Mutating a minibinder against hydroxyneurosporene synthase

The target is a hydroxyneurosporene synthase from Pseudomonadota, or possibly one domain of it. The binding site spans several strands and loops and a helical region near the C-terminus.

Target sequence: MTIIAFVGSVFSSYYAWAQRNGNAGRADPENHCCLNVALYGPPGQRGAKRWTMTERSRASITREARRFVIGPSRLEWDGQALTIHVDEVTVPIPGRVRGTVRVVPQRLFNFSTALDDGARHHWGPIAPSARVEVAFDSPGTRWSGHAYLDSNEGTEPIERPFTEWDWSRCSLRDGSTAVIYDVRQKQGADRVLALRFTQDGEVEPFEPPPRQALPRTLWRIGRTMRTDPGVPATVTRTLEDTPFYARSMLRSGLLGEAVESVHETLSVPRLVSPAVRFMLPWRMPRVK

Starting minibinder, 86 residues: MSEDEELLGPNGYIDNGDVVFPGPDINLLKKVFPELSDEEIVEAQKNMIKQRIPDDYEVELDKIETSEDGSKKIAHFRIKKKEKSN

The predicted pose of the binder on its target:
Amino acid sequence: MTIIAFVGSVFSSYYAWAQRNGNAGRADPENHCCLNVALYGPPGQRGAKRWTMTERSRASITREARRFVIGPSRLEWDGQALTIHVDEVTVPIPGRVRGTVRVVPQRLFNFSTALDDGARHHWGPIAPSARVEVAFDSPGTRWSGHAYLDSNEGTEPIERPFTEWDWSRCSLRDGSTAVIYDVRQKQGADRVLALRFTQDGEVEPFEPPPRQALPRTLWRIGRTMRTDPGVPATVTRTLEDTPFYARSMLRSGLLGEAVESVHETLSVPRLVSPAVRFMLPWRMPRVK
Amino acid sequence: MSEDEELLGPNGYIDNGDVVFPGPDINLLKKVFPELSDEEIVEAQKNMIKQRIPDDYEVELDKIETSEDGSKKIAHFRIKKKEKSN
Repeated sequence: MTIIAFVGSVFSSYYAWAQRNGNAGRADPENHCCLNVALYGPPGQRGAKRWTMTERSRASITREARRFVIGPSRLEWDGQALTIHVDEVTVPIPGRVRGTVRVVPQRLFNFSTALDDGARHHWGPIAPSARVEVAFDSPGTRWSGHAYLDSNEGTEPIERPFTEWDWSRCSLRDGSTAVIYDVRQKQGADRVLALRFTQDGEVEPFEPPPRQALPRTLWRIGRTMRTDPGVPATVTRTLEDTPFYARSMLRSGLLGEAVESVHETLSVPRLVSPAVRFMLPWRMPRVK
Repeated sequence: MSEDEELLGPNGYIDNGDVVFPGPDINLLKKVFPELSDEEIVEAQKNMIKQRIPDDYEVELDKIETSEDGSKKIAHFRIKKKEKSN
């Protein structure tokens, strides 16, 4: 499953319009929050797949040190775990998405790094290794497993410095988490972050393996995965395939071991194209 | 209108228990995706819808409408509950 809490959603046509019409390109990002929830469904369980992304206005937002309310949903930190209380409805087929996701970090990291030359966009894992407990009454599903928690933040729209990126994460045998952030800038050199987050709390850079082309998506997004020389990167499951991004499960080699990764790619020119932007509200509604 | 119908958005409707709605203009999408045929754009849209609906539903192409001057080409998608398999 994937859950993303957005403040100033980069996928919102409403936010993009507000930024163009705001004074000096300023719009209120807290007027454009959403909780994106993607339940991919466990193997052999029918009716457990859900996807929702409803934009909420500032009137429906509370942001505090340990609590973030986004419409009918909320995230809460109790000092030990992050609990996400999901209460969402899908479109165009109305389906309730209601339950809890409890994320128990193995270790909290205080790490953040710039993705762009202007240092206007930052990324950092908060809990690159965690345990998750999932309990949804709608759809009726319960399970536990491994989780990854990170954050991205920026002081400007992502189309300013970026053209595209490939991002991936995997667990290693020693319980560390490896992340590769492969970023293409509009101006300046490409950036590659290849970082291992250890159970001891160390952030260790490693030599990124060479790029391997992945099969293009149905929308013809070109994408790559870095994999150890002589080890193919294989798409094992496509989770999301959209005009401007894709998310997949991959099998590859990293740091001398076989790994299974979550991989994401984003095409910024496609995301900000007028055709795509005018059509997004049909799939990502706004509810005040 | 039911709460379900309110969530359909503009130009969506219920027909015989199915949800029917128009996709984006294919001609506009071809400007962004010039290497895709009309058929490939329709298939990619259908797959994206399939990924975002409950897995006890399926999506099919209902029709394609072309404007009189050919400037707009709109695929309509039908979302229907899957039949129980044997």

All structures and binding effects described here are computed, not measured. Each round mutates the best design so far, called the parent sequence.

Round 1 introduces G23M and R52Q, and the variant is a better predicted binder. In the binder's third helix, Arg52 lay against target Trp51. Gln52 keeps that contact and adds hydrogen bonds to target Arg283 and the backbone of Val91, while the binder's Met23 only grazes target Met279 and Trp282. Removing a positive charge near Arg283 plausibly helps, though neither mutation is tested alone. Both are carried forward.

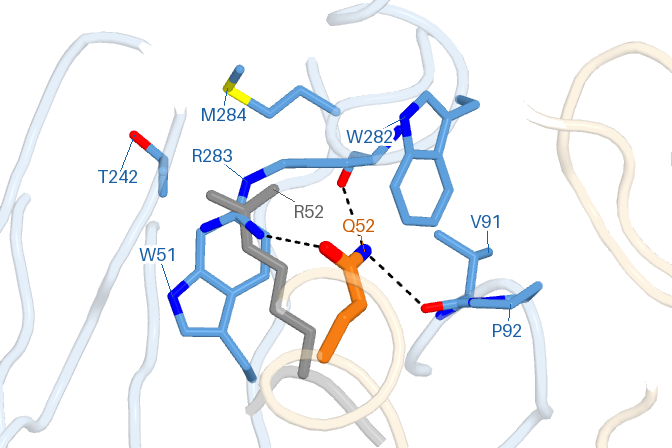
R52Q, with the old side chain in gray, the new one in orange and target residues, including Trp51, Val91 and Arg283, in blue. Dashes in these pictures mark polar contacts in a single prediction; the description keeps to bonds found in a majority of the models.

With M23E and E35L, round 2 scores far below the parent sequence and is discarded. No reliable bound structure emerges, so any explanation rests on the old contacts. Binder Glu23 would put a charge near target Met279 and Trp282, and Leu35 removes an acid from the loop beside target Arg220. Either could be costly.

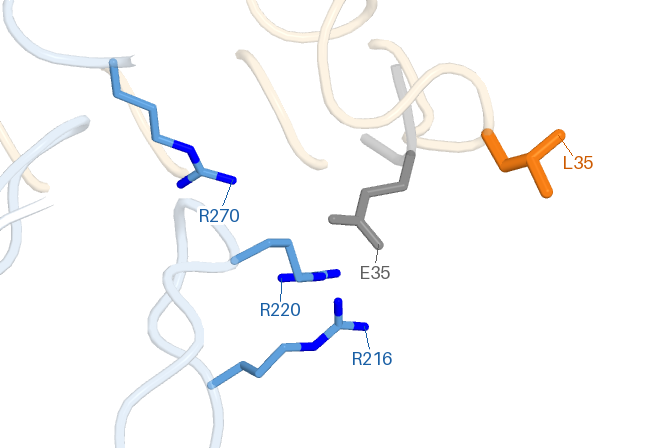
E35L, with the variant laid onto the earlier pose, near target Arg216, Arg220 and Arg270.

Round 3 pairs E40N with Q51M and scores level with the parent sequence, which stays. Both lie in the binder's third helix. Asn40 gives up a salt bridge to target Arg220. Met51 loses a hydrogen bond to the backbone of target Asp241 but extends its packing to Thr238 and Leu239. Either these polar contacts are dispensable or the added packing offsets their loss.

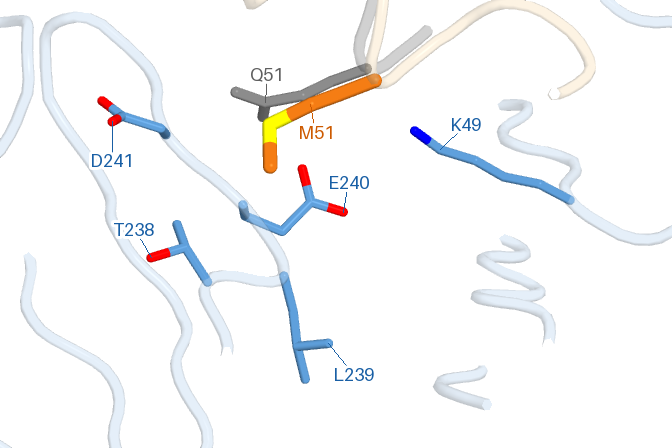
Q51M beside target Thr238, Leu239, Glu240 and Asp241.

P24I and V32Q, in round 4, make no appreciable difference in silico and are not kept. The binder's loop residue Pro24 touched target Met279, and isoleucine also reaches Ala275 and Phe278. Binder Gln32 rests on target Ser273, as valine did. Broader hydrophobic contact brings no net gain here.

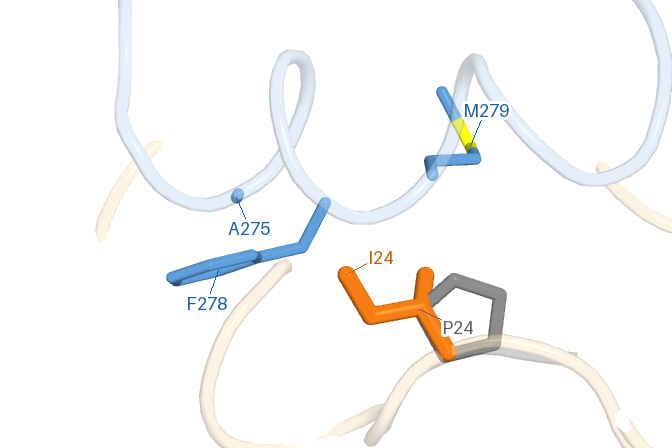
P24I beside target Ala275, Phe278 and Met279.

In round 5, L7E with Q52F gives an equally good predicted binder, and the parent sequence is retained. Binder position 7 makes no persistent contact with either side chain. Phe52 trades glutamine's hydrogen bonds for packing against target Thr242 and Trp282, while still touching Trp51 and Arg283. This position apparently does not require a polar side chain.

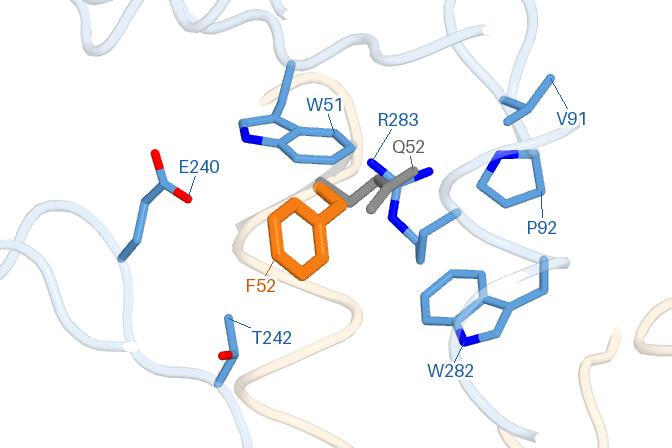
Q52F among target Trp51, Thr242, Trp282 and Arg283.

Round 6 tests M1E and P54S, which score about the same as the parent sequence and are dropped. The binder's Met1 lay on target Arg96, whereas Glu1 just brushes Arg286. Binder Pro54 sat against target Arg50 and Ile93, and the smaller serine only skims Lys49 and Arg50. Neither original contact seems critical.

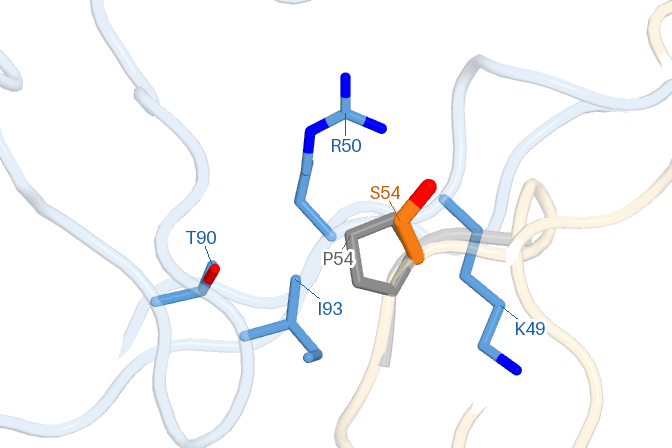
P54S near target Lys49, Arg50 and Ile93.

The round 7 variant, E5W with I49E, underperforms badly in silico and is rejected. Binder Trp5 settles on target Val91, where glutamate had only grazed Val89. Binder Glu49 forms a salt bridge with target Arg283, replacing an isoleucine with no lasting target contact. These gains do not explain the result. The binder's Gln52 does lose its hydrogen bonds to the target backbone, and replacing Ile49 with a charge may disturb the binder's own packing.

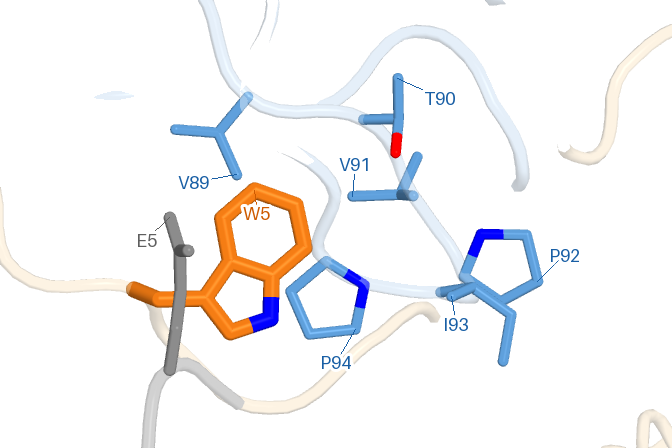
E5W, with the old binder laid onto the new pose, beside target Val89, Val91 and Pro92.

Round 8 combines F21Y and F33V and outperforms the parent sequence in silico. On the binder's second strand, Tyr21 keeps phenylalanine's contacts with target Pro92 and Trp282 and adds a hydrogen bond to the Trp282 backbone. Binder Phe33 spread across target Trp219, Pro243, Arg270 and Val276, whereas valine touches just Trp219 and Arg220. Binder residues 22 and 52 also gain hydrogen bonds to Trp282, so the smaller side chain may let the binder seat differently. Both mutations join the parent sequence.

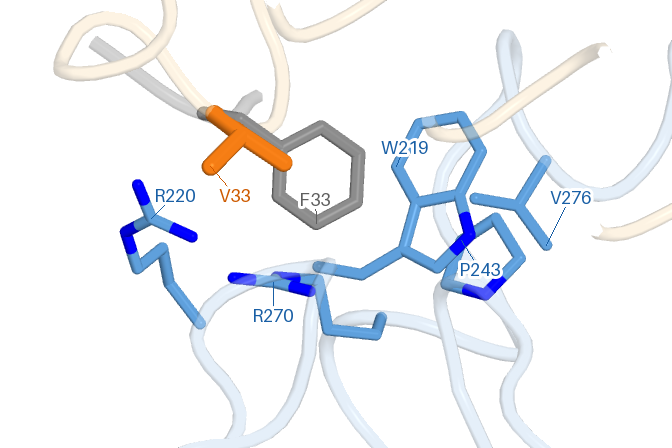
F33V among target Trp219, Arg220, Pro243, Arg270 and Val276.

G12A and Q52L leave predicted binding essentially unchanged in round 9 and are set aside. Binder residue 12 has no regular target contact as glycine or alanine. Leu52 still lies against target Trp51 and Arg283 but cannot make glutamine's hydrogen bonds to the Val91 and Trp282 backbone. Again, an uncharged substitute is tolerated.

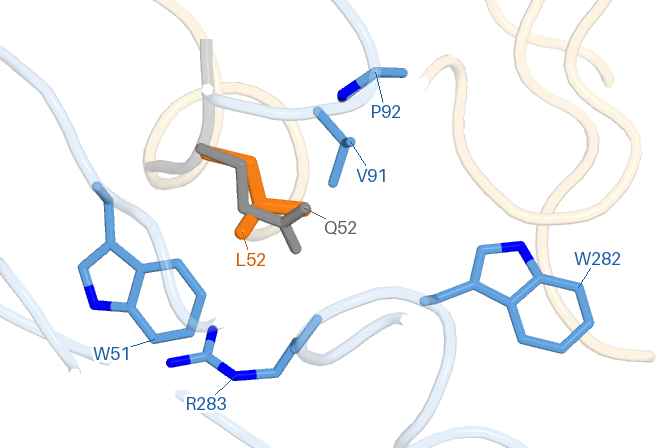
Q52L beside target Trp51, Val91, Trp282 and Arg283.

Round 10 brings D4F and P22I, and the design scores above the parent sequence. Asp4, in the binder's first helix, had no stable contact, but Phe4 covers target Val91, Pro92 and Pro94, a nonpolar patch well suited to an aromatic ring. Binder Glu3 gains a salt bridge to target Arg56, and Ile22 keeps proline's backbone hydrogen bond to target Trp282. The ring is the likelier contributor, though its effect is not isolated. Both mutations are adopted.

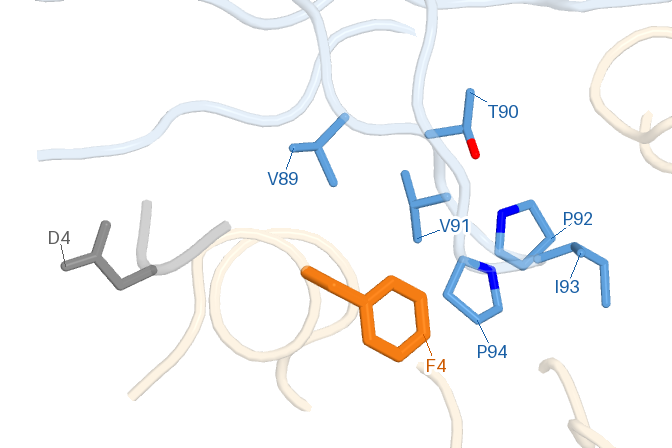
D4F, with the old binder laid onto the new pose, beside target Val91, Pro92 and Pro94.

In round 11, L36A with A44V yields a much poorer predicted binder, which is abandoned. The binder's loop residue Leu36 lay across target Trp219 and Arg220, and alanine is too short to maintain either contact. Binder Val44 touches Trp219 as alanine did. Lost hydrophobic cover is a likely cause, although the branched valine may also crowd the tryptophan or strain its own helix.

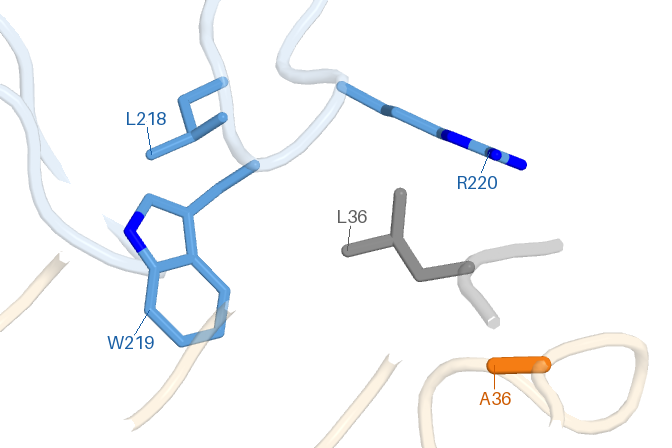
L36A beside target Leu218, Trp219 and Arg220.

Round 12, with I22M and I53Q, scores below the parent sequence and is not carried forward. Binder Met22 preserves the backbone hydrogen bond to target Trp282. Binder Ile53 rested on target Pro92 and Ile93, but glutamine retains only Ile93. A polar amide probably suits this nonpolar loop less well.

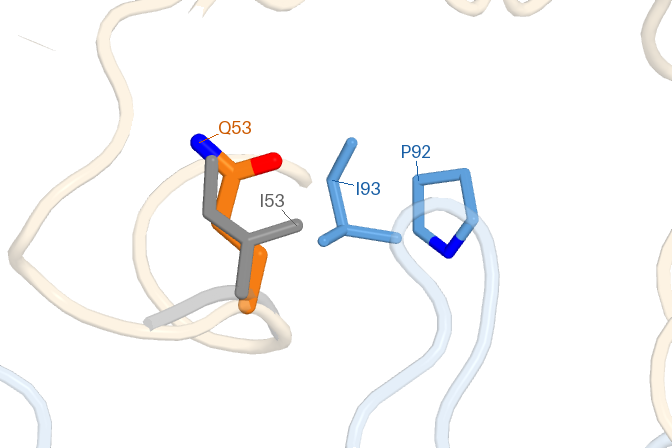
I53Q beside target Pro92 and Ile93.

Y21F and I41M together match the parent sequence in silico in round 13, so it stands. Binder Phe21 contacts target Pro92 and Trp282 just as tyrosine does, and binder Met41 takes over isoleucine's contact with target Trp219. The tyrosine hydroxyl, which has no hydrogen bond to the target in this parent, looks dispensable. That hints that F33V mattered more in round 8.

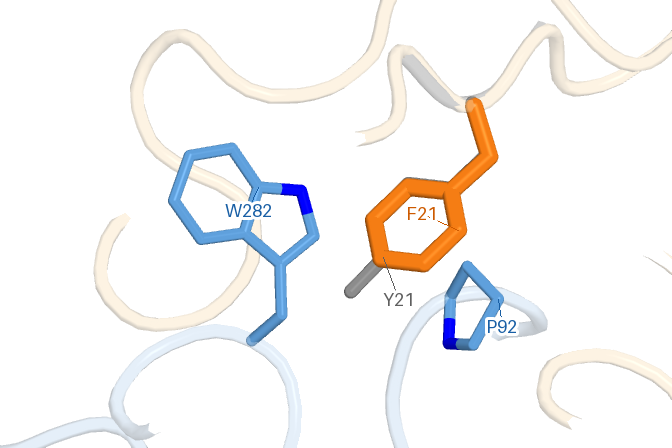
Y21F beside target Pro92 and Trp282.

Round 14 applies F4D and Q52K; the variant underperforms in silico and is discarded. Binder Asp4 keeps only target Pro94 from the patch that phenylalanine covered. Binder Lys52 loses the hydrogen bond to target Trp282 and places a positive charge near Arg283. Since uncharged replacements at 52 were tolerated, repulsion is a better explanation than the lost bond, but its share cannot be separated from that of the missing ring.

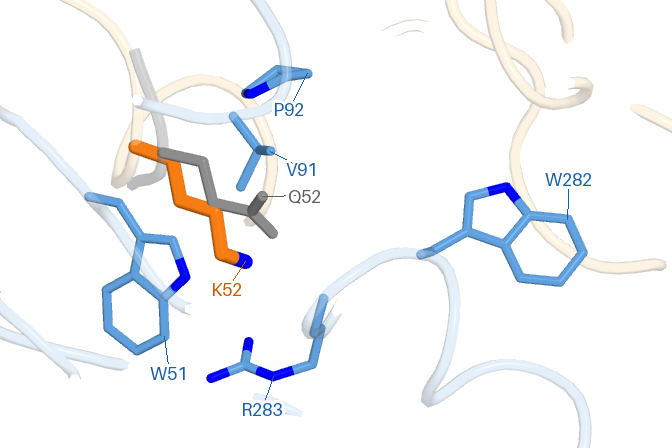
Q52K near target Trp51, Trp282 and Arg283.

E3M and D56N, in round 15, score on a par with the parent sequence and are not adopted. Binder Met3 gives up the salt bridge to target Arg56, but also escapes the like charge of Glu88 and adds contact with Val287 to that with Val89. These effects may cancel. Binder Asn56 touches target Gly47 as aspartate did.

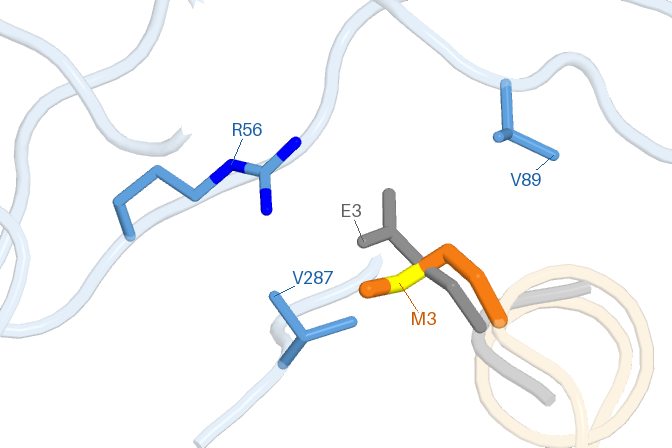
E3M beside target Arg56, Val89 and Val287.

The best design overall comes from round 10 and carries D4F, F21Y, P22I, G23M, F33V and R52Q. It is a far better predicted binder than the starting design, and its interface is modelled with confidence.

Final sequence: MSEFEELLGPNGYIDNGDVVYIMPDINLLKKVVPELSDEEIVEAQKNMIKQQIPDDYEVELDKIETSEDGSKKIAHFRIKKKEKSN

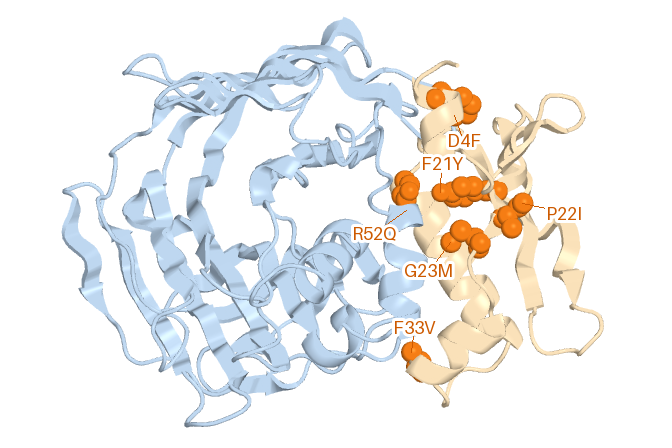
The final complex, with the target in pale blue, the binder in pale orange and side chains that differ from the start as orange spheres.

Because mutations came in pairs, the lessons are inferences. The predictions favor hydrophobic cover of the target loop from Val91 to Pro94, supplied by the binder's Phe4 and Ile53 and by an aromatic ring at 21 that also meets target Trp282. They likewise favor nonpolar side chains around target Trp219: leucine at binder position 36, the compact Val33 and Ala44, and isoleucine or methionine at 41. Binder position 52, near target Arg283, does best uncharged, whether as glutamine, leucine or phenylalanine. The acid at binder position 35, facing target Arg216 and Arg220, is worth keeping, whereas the salt bridges from positions 3 and 40 appear replaceable.

The predictions weigh against a positive charge at binder position 52, a polar residue at 53 and a shortened side chain at 36. Acids at 23 and 49 and tryptophan at 5 also warrant caution, since each appears only in a much poorer predicted binder.